# A minibinder against a bacterial DUF255 domain-containing protein

## The starting design

The starting design is a helical minibinder of 94 residues, set against a bacterial DUF255 domain-containing protein. All structures and binding outcomes here are computed, and none comes from an experiment.

Target sequence: MKYIVLTLLLISSLWSVELGWSDDYEASLKVAQKENKNLYILITSSTCGWCKKFKNTTLQDKEVLKMLNEKYILVHLDRDIDDFPSWMKVKSVPRHYFVTAKGKEIFTFLGYWDSLDFKSFLGDVEEKIKQDIK

Starting binder sequence: DNDARRRRKALRILRLMKRQYLEANDGEEAELFGRLMDRVIDAVERAPEITEESVEIVDDLLELLWDRFMGEDPDDYDEDEFLAEFDALMDALQ

Folding the sequences together gives this model.
């Protein structure tokens, strides 16, 4: 029991360490405010096969990572472990959120997407950001 | 502009998810998925306006479809409850 709980926490921590991403939503909002950036939040679970595929394929694409790192504070949250604001949908995973530094939703979508489709969604997010400013 | 952007977002996600699934699946399950997706796509195309509420309803439809056809536990569902929820969300969208 004690070792099982410790192993689960280490696995979640390894996801964040391997990706170089925050696992603390509230702390990430403060970083986003300080850096004047928006957040990209990936929500997963430990049993999610589509999440593992996304991590091991799309998130290994250097162009995807460059696009994400240039514009966003990167956050990974485990659906079953981490705390979320009440407005977030955390049932089906992988779930993608783009959020302002003040915690307002910009854009969300569900599912596994390969590099081509994911980059296309990033373009849609940037378009919405431009329209929201107007 | 916001209506056009919301409509474009909804249709893009719907069409991409439909393509992704049908490229990998066939048979009666794929035909059902395609018909349900086409109903959502048609509703979004025909709607006189796409509000923020409309976008949320489409996202709920996508989550329902994802759980039924692509979820981790696709055999753990009640088909009548699924179709009733789908129809209720479609009514709310229209």
């Amino acid at each position: 029991m004690k070792y099982i709980v410790l192993t689960l926490l280490l696995i979640s921590s390894l996801w964040s360490v391997e990706l170089g991403w925050s696992d603390d939503y509230e702390a990430s909002l403060k970083v986003a405010q300080k850096e004047n950036k928006n957040l990209y939040i990936l929500i997963t679970s430990s049993t999610c096969g589509w999440c593992k595929k996304f991590k091991n394929t799309t998130l290994q694409d250097k162009e995807v990572l460059k696009m994400l790192n240039e514009k966003y504070i990167l956050v990974h949250l485990d659906r079953d472990i981490d705390d979320f604001p009440s407005w977030m949908k955390v049932k089906s995973v992988p779930r993608h959120y783009f959020v302002t530094a003040k915690g307002k939703e910009i854009f969300t979508f569900l599912g596994y997407w390969d590099s081509l489709d994911f980059k296309s969604f990033l373009g849609d997010v940037e378009e919405k950001i431009k329209q929201d400013i107007k | 502009d916001n209506d056009a952007r919301r409509r474009r977002k909804a249709l893009r996600i719907l069409r991409l998810m439909k393509r992704q699934y049908l490229e990998a699946n066939d048979g009666e399950e794929a035909e059902l998925f395609g018909r349900l997706m086409d109903r959502v796509i048609d509703a979004v195309e025909r709607a006189p306006e796409i509000t923020e509420e409309s976008v949320e309803i489409v996202d709920d439809l996508l989550e329902l479809l994802w759980d039924r056809f692509m979820g981790e536990d696709p055999d753990d569902y009640d088909e009548d409850e699924f179709l009733a929820e789908f129809d209720a969300l479609m009514d709310a969208l229209q």

Binder helix 1 lies across the target's Phe107, Trp113 and Phe121, with Arg12 and Arg19 forming salt bridges to target Asp124 and Asp117. Helix 3 presents acidic side chains to the target's Lys89, Lys91 and Arg95, and rests Trp66 against target Trp50 and Leu110.

Each round makes substitutions in the parent sequence, the best binder so far, and is judged against it.

## The edge of helix 3 and the face of helix 1

Round 1 changes Glu56 to Arg and Leu62 to Met, and the predicted grip on the target loosens. In the parent, Glu56 sits near the like-charged target Glu105, and Leu62 only grazes target Leu110. Reversing the charge looks helpful on paper, but the variant cannot be placed reliably on the target, so no contacts explain the loss. Both substitutions are dropped.

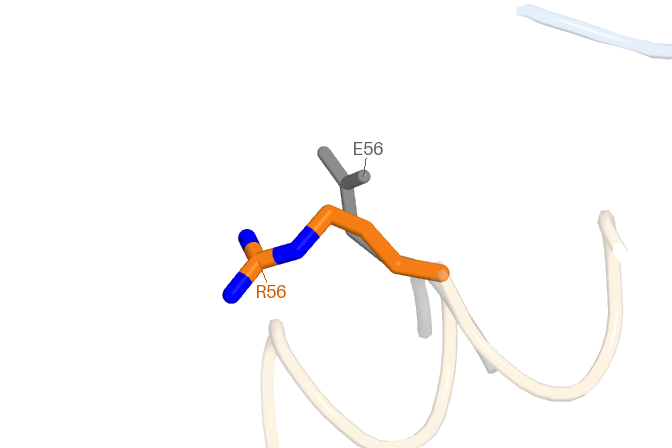
Glu56 to Arg, with no target residue near enough to draw; close-ups show the old side chain in gray, the new in orange and target residues in blue. Only one of the repeated predictions is pictured each time, with dashes for its possible hydrogen bonds; some don't hold up in repeat predictions, and the text doesn't count them.

In round 2, incorporating Arg5 to Leu is predicted to boost affinity greatly. Arg5, early in helix 1, hydrogen-bonds to target Gln131 but presses a positive charge against target Lys128. Leucine packs against target Glu127 and Gln131, and relief from the repulsion probably outweighs the lost hydrogen bond. Leu5 joins the parent sequence.

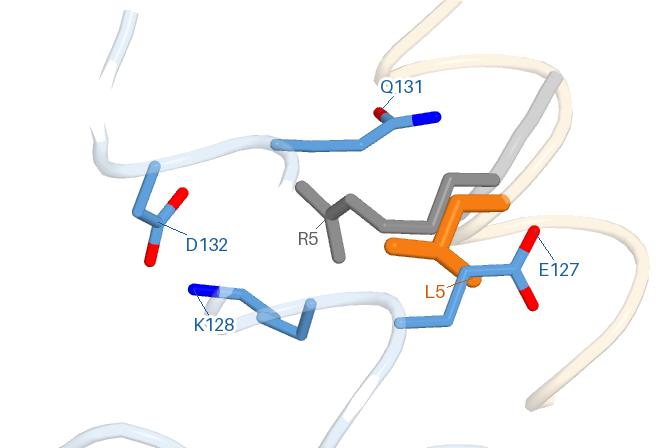
Arg5 to Leu, with target Glu127, Lys128, Gln131 and Asp132.

Round 3 pairs Ile13 to Leu with Leu16 to Ala, and the variant gains predicted affinity. Position 13 keeps target Phe121 and trades Trp113 for Phe109. The smaller Ala16 still meets target Trp113 and Phe121 but no longer touches Asp117. Elsewhere, binder Trp66 reaches target Tyr112, and binder Glu72 hydrogen-bonds to the backbone of target Trp50. The helix may sit better on the aromatic patch, though neither substitution can be credited alone. Both are carried forward.

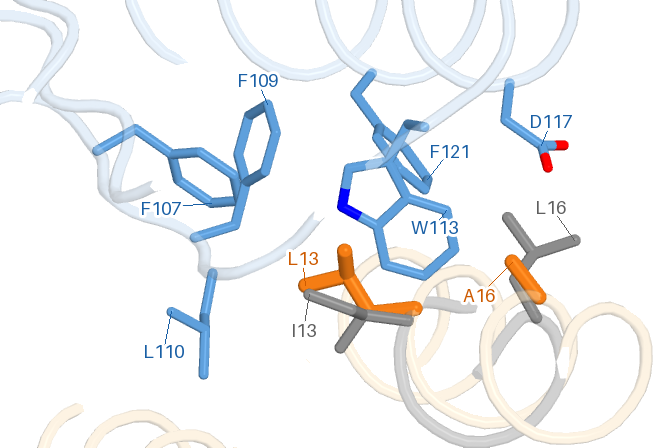
Ile13 to Leu and Leu16 to Ala, with target Phe107, Phe109, Leu110, Trp113, Asp117 and Phe121.

With Arg19 to Gln in place in round 4, modelled binding is weaker than for the parent. The salt bridge to target Asp117 disappears, and the shorter, neutral glutamine finds no lasting partner. A positive charge seems useful here, and Arg19 stays.

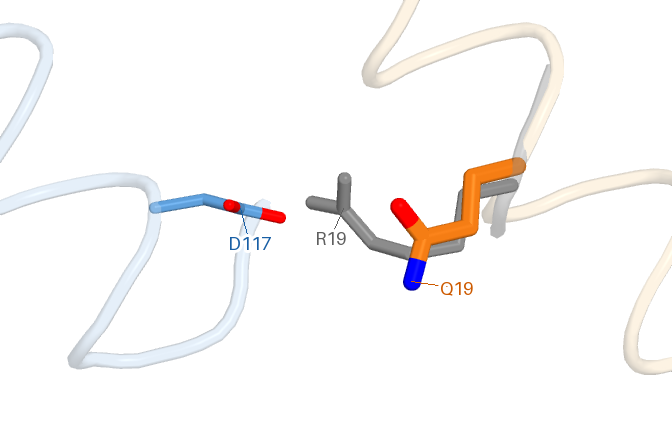
Arg19 to Gln, with target Asp117.

In round 5, the binder bearing Arg12 to Ile and Arg19 to Ser is predicted to stick far worse than the parent. Ile12 still packs on target Phe121 but loses the salt bridge to Asp124 and the hydrogen bond to Ser120. Ser19 makes no stable contact. Removing both arginines probably leaves this acidic side of the target poorly matched, and the parent is kept.

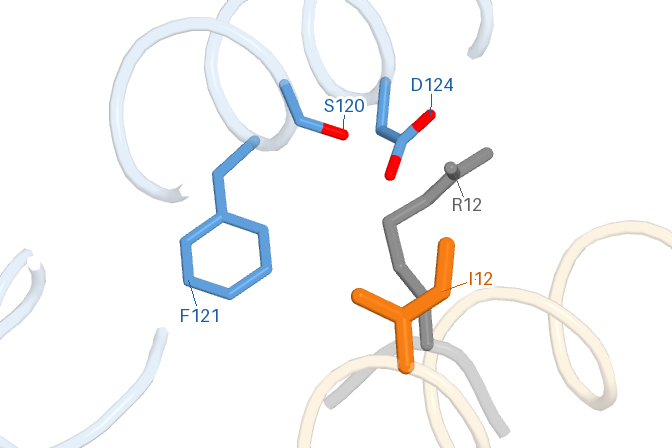
Arg12 to Ile, with target Ser120, Phe121 and Asp124.

## A loop, the tip of helix 1 and the acidic patch of helix 3

Round 6 changes Asp26 to Ser, which is expected to leave binding essentially as is. Neither side chain at this loop position stays in touch with the target, which likely explains the indifference. The substitution is not kept.

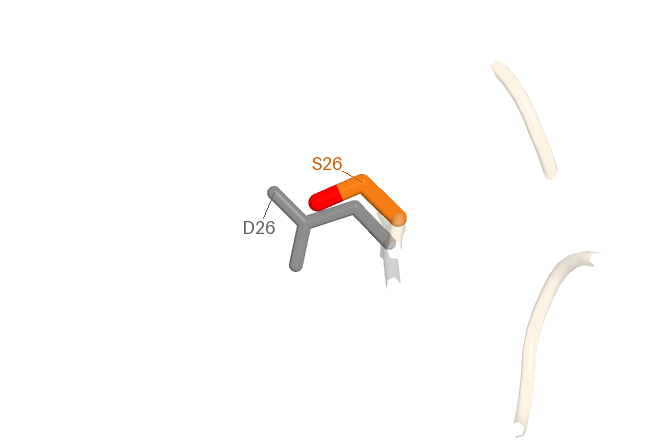
Asp26 to Ser, with no target residue close enough to show.

Round 7 changes Leu5 to Phe, and the computed grip neither tightens nor loosens appreciably. The ring adds target Phe107, Asp124 and Lys128 to leucine's partners, while binder Lys9 stops packing on Asp124. A wider footprint brings no evident benefit, so Leu5 remains.

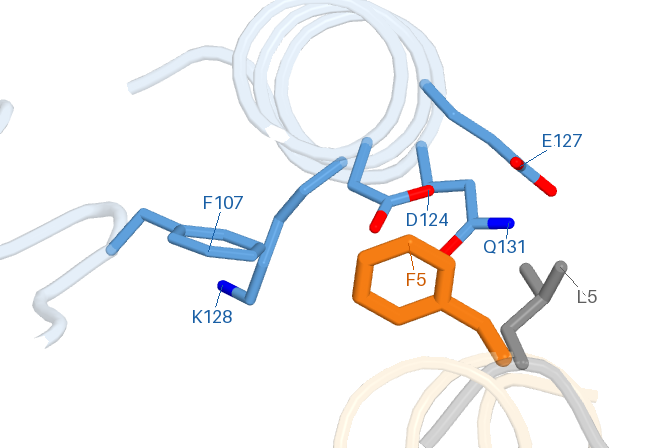
Leu5 to Phe, with target Phe107, Asp124, Glu127, Lys128 and Gln131.

In round 8, incorporating Glu63 to Arg is predicted to reduce affinity sharply. Glu63, on helix 3, forms a salt bridge with target Arg95, hydrogen-bonds to the side chain and backbone of Ser92, and packs on Leu110. The variant has no dependable bound arrangement, plausibly because arginine breaks this network and brings positive charge into a basic patch. Glu63 is retained.

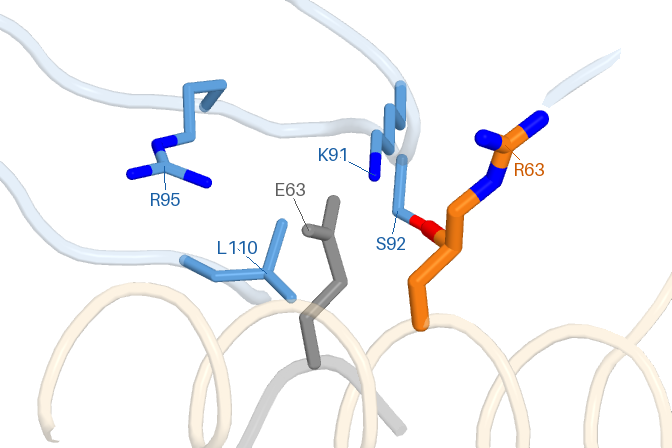
Glu63 to Arg, with target Lys91, Ser92, Arg95 and Leu110.

## Around the target's Trp113 and Trp50

Round 9 combines Met17 to Arg with Asp80 to Ala, and the variant gains computed affinity. Arg17 preserves methionine's packing on target Trp113 and adds a hydrogen bond to the backbone of target Leu110. Binder Leu13 also reaches target Phe107, while binder Glu72 lets go of target Trp50. Position 80, on helix 4, has no persistent target contact in either form. Arg17 is the more obvious explanation, but it is not tested alone, and both enter the parent sequence.

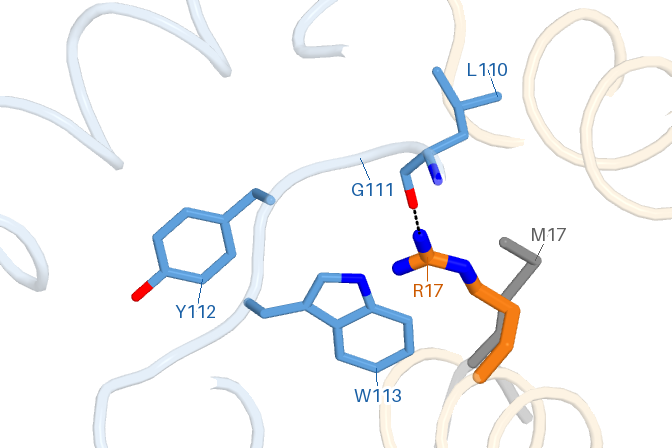
Met17 to Arg, with target Leu110, Gly111, Tyr112 and Trp113.

With Ala16 to Ser and Met70 to Lys in place in round 10, predicted binding is much weaker than for the parent. Ala16 ordinarily touches target Trp113 and Phe121, and Met70 packs on target Trp50. The variant settles into no trustworthy complex. A hydroxyl or a charge against these aromatic surfaces could be costly, but the two effects cannot be separated. Neither substitution is kept.

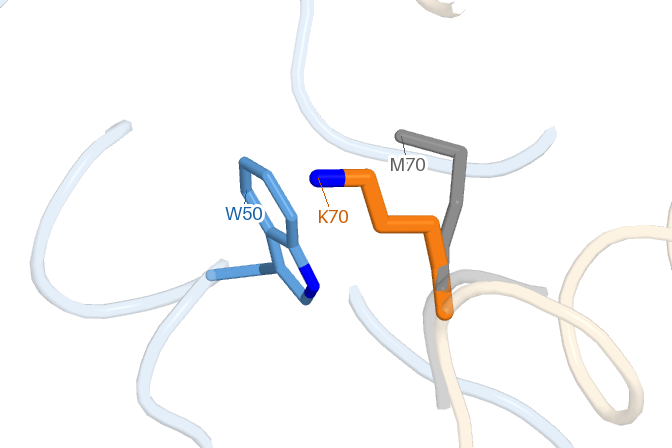
Met70 to Lys beside target Trp50, with the variant overlaid on the earlier design's pose.

In round 11, the binder bearing Arg17 to Trp and Glu72 to Asp sticks far worse than the parent, according to the model. Trp17 packs on target Leu110 and Trp113 but loses the backbone hydrogen bond. Loop position 72 only brushes the target before and after, and binder Asp67 loses its salt bridge to target Lys91. The missing polar contacts may account for the drop, and the parent stands.

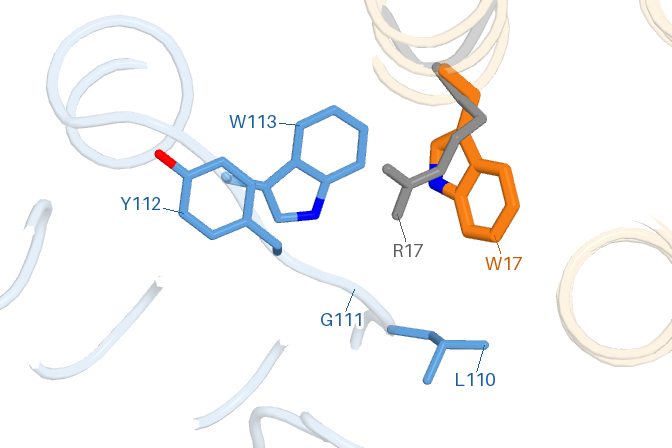
Arg17 to Trp, with target Leu110, Gly111, Tyr112 and Trp113.

Round 12 makes Arg19 to Lys and Met70 to Trp, together expected to leave binding about where it is. Trp70 keeps both the packing and the backbone hydrogen bond with target Trp50. Lys19 does not hold the salt bridge to target Asp117, so that bridge is not indispensable. Keeping a positive charge nearby may suffice, or Trp70 may offset a loss. The pair is not adopted.

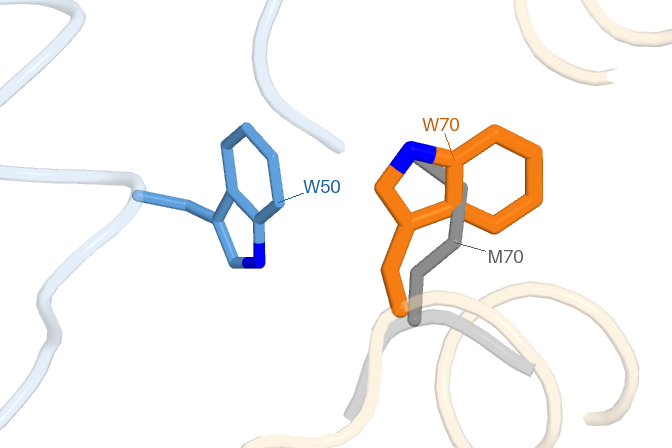
Met70 to Trp, with target Trp50.

## Helix 1 near the target's Phe107 and Glu127

Round 13 changes Lys9 to Met and Ala16 to His, and the predicted grip holds about steady. Met9 gives up the salt bridge to target Glu127, keeps packing on Phe107 and Asp124, and adds Val125. His16 retains its aromatic neighbours and hydrogen-bonds to target Asp117. Gains and losses may cancel, and the parent is unchanged.

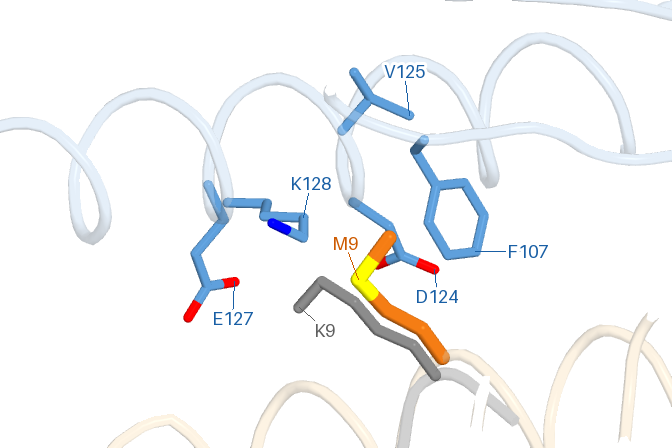
Lys9 to Met, with target Phe107, Asp124, Val125, Glu127 and Lys128.

In round 14, incorporating Lys9 to Leu is predicted to reduce affinity greatly. The binder docks differently, with Leu9 against target Phe107, Phe109, Trp113 and Phe121 and the bridge to Glu127 gone. In this variant, the aromatic patch may draw the leucine away from the position lysine holds. Lys9 stays.

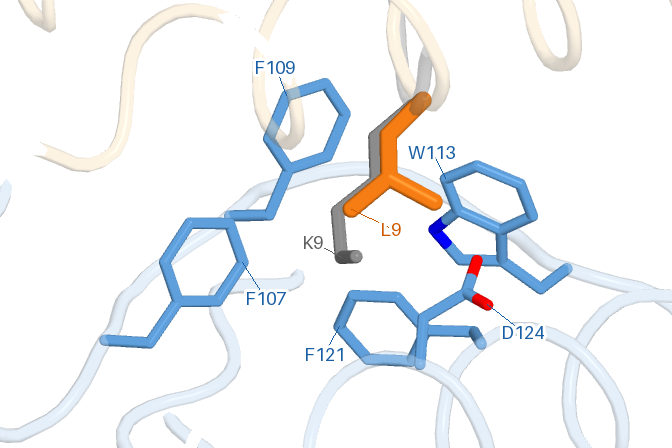
Lys9 to Leu, with the old binder overlaid on the new pose beside target Phe107, Phe109, Trp113, Phe121 and Asp124.

Round 15 combines Lys9 to Leu with Trp66 to Phe, and the variant roughly keeps the parent's predicted affinity. Here Leu9 lies near lysine's site, on target Phe107, Asp124 and Lys128. Phe66 keeps target Trp50, Leu110 and Gly111, exchanging Tyr112 for Ser92. Leucine at position 9 therefore does not always displace the binder, though the contacts do not show why Phe66 makes a difference. Neither is carried forward.

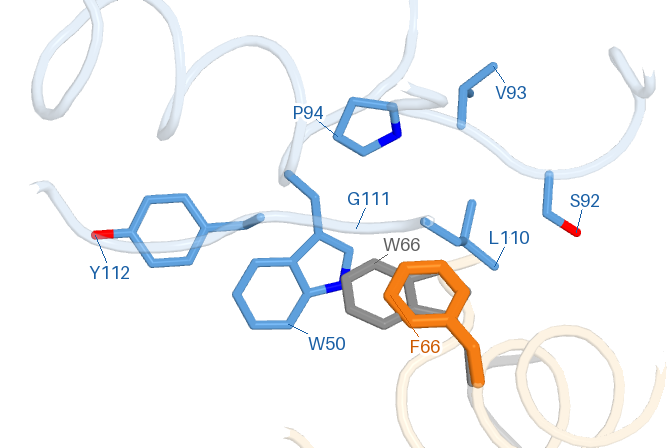
Trp66 to Phe, with target Trp50, Ser92, Leu110, Gly111 and Tyr112.

With Leu5 to Ile and Lys9 to Arg in place in round 16, computed binding is about the same as for the parent. Ile5 only skims target Glu127 and Gln131. Arg9 reproduces lysine's packing and its salt bridge to target Glu127, and also touches Lys128. Both substitutions preserve the side chain's character, which probably explains the tie, and the parent is retained.

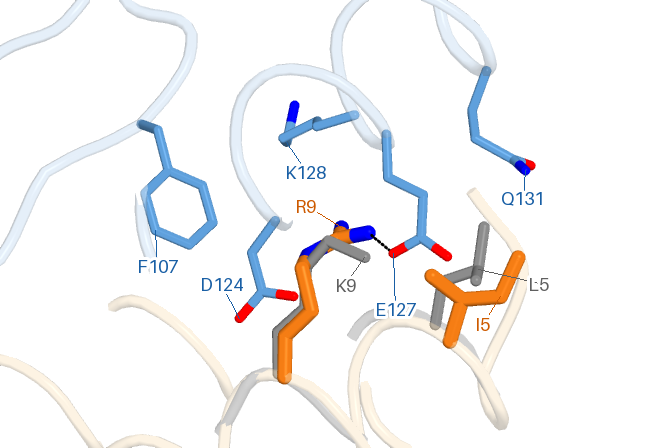
Leu5 to Ile and Lys9 to Arg, with target Phe107, Asp124, Glu127, Lys128 and Gln131.

In round 17, the binder bearing Arg8 to Lys is predicted to stick about as well as the parent. Both side chains form a salt bridge with target Glu127, so either positive group appears adequate. Arg8 remains.

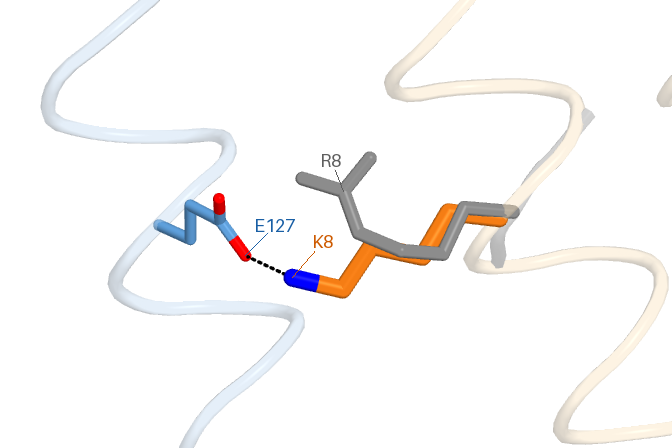
Arg8 to Lys, with target Glu127.

## The interface as a whole

The best design comes from round 9 and carries Arg5 to Leu, Ile13 to Leu, Leu16 to Ala, Met17 to Arg and Asp80 to Ala. It is predicted to bind far better than the starting design, with a confidently modelled interface.

Final binder sequence: DNDALRRRKALRLLRARKRQYLEANDGEEAELFGRLMDRVIDAVERAPEITEESVEIVDDLLELLWDRFMGEDPDDYDEAEFLAEFDALMDALQ

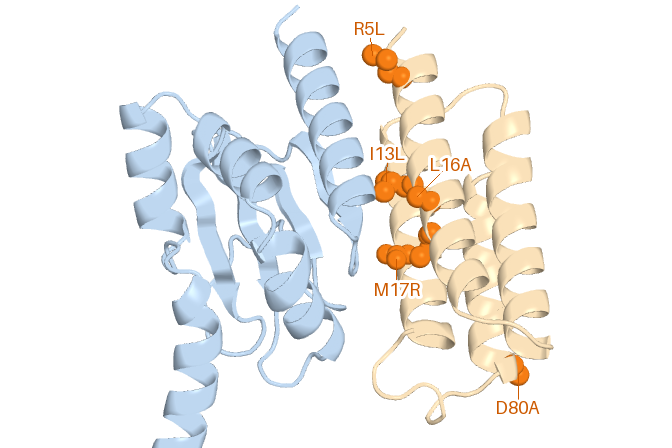
The final complex, with the target in pale blue, the binder in pale orange and side chains that differ from the start as orange spheres.

On binder helix 1, the predictions favor a nonpolar residue at position 5, near target Lys128, with no gain from going larger than leucine. They favor Leu13 with Ala16 over the target's aromatic patch, and Arg17, which both packs on target Trp113 and bonds to the backbone nearby. Positive side chains at 8, 9, 12 and 19 match target Glu127, Asp124 and Asp117, although position 9 can do without its charge in some combinations.

On helix 3, they favor keeping Glu63, flanked by Asp59, Asp60 and Asp67, against the target's basic patch. Large nonpolar side chains at 66 and 70 suit target Trp50.

The predictions argue against arginine at 5 or 63, glutamine at 19, and leucine at 9 as a lone substitution. They also disfavor Arg56 with Met62, Ile12 with Ser19, Ser16 with Lys70, and Trp17 with Asp72, each tested only as a pair.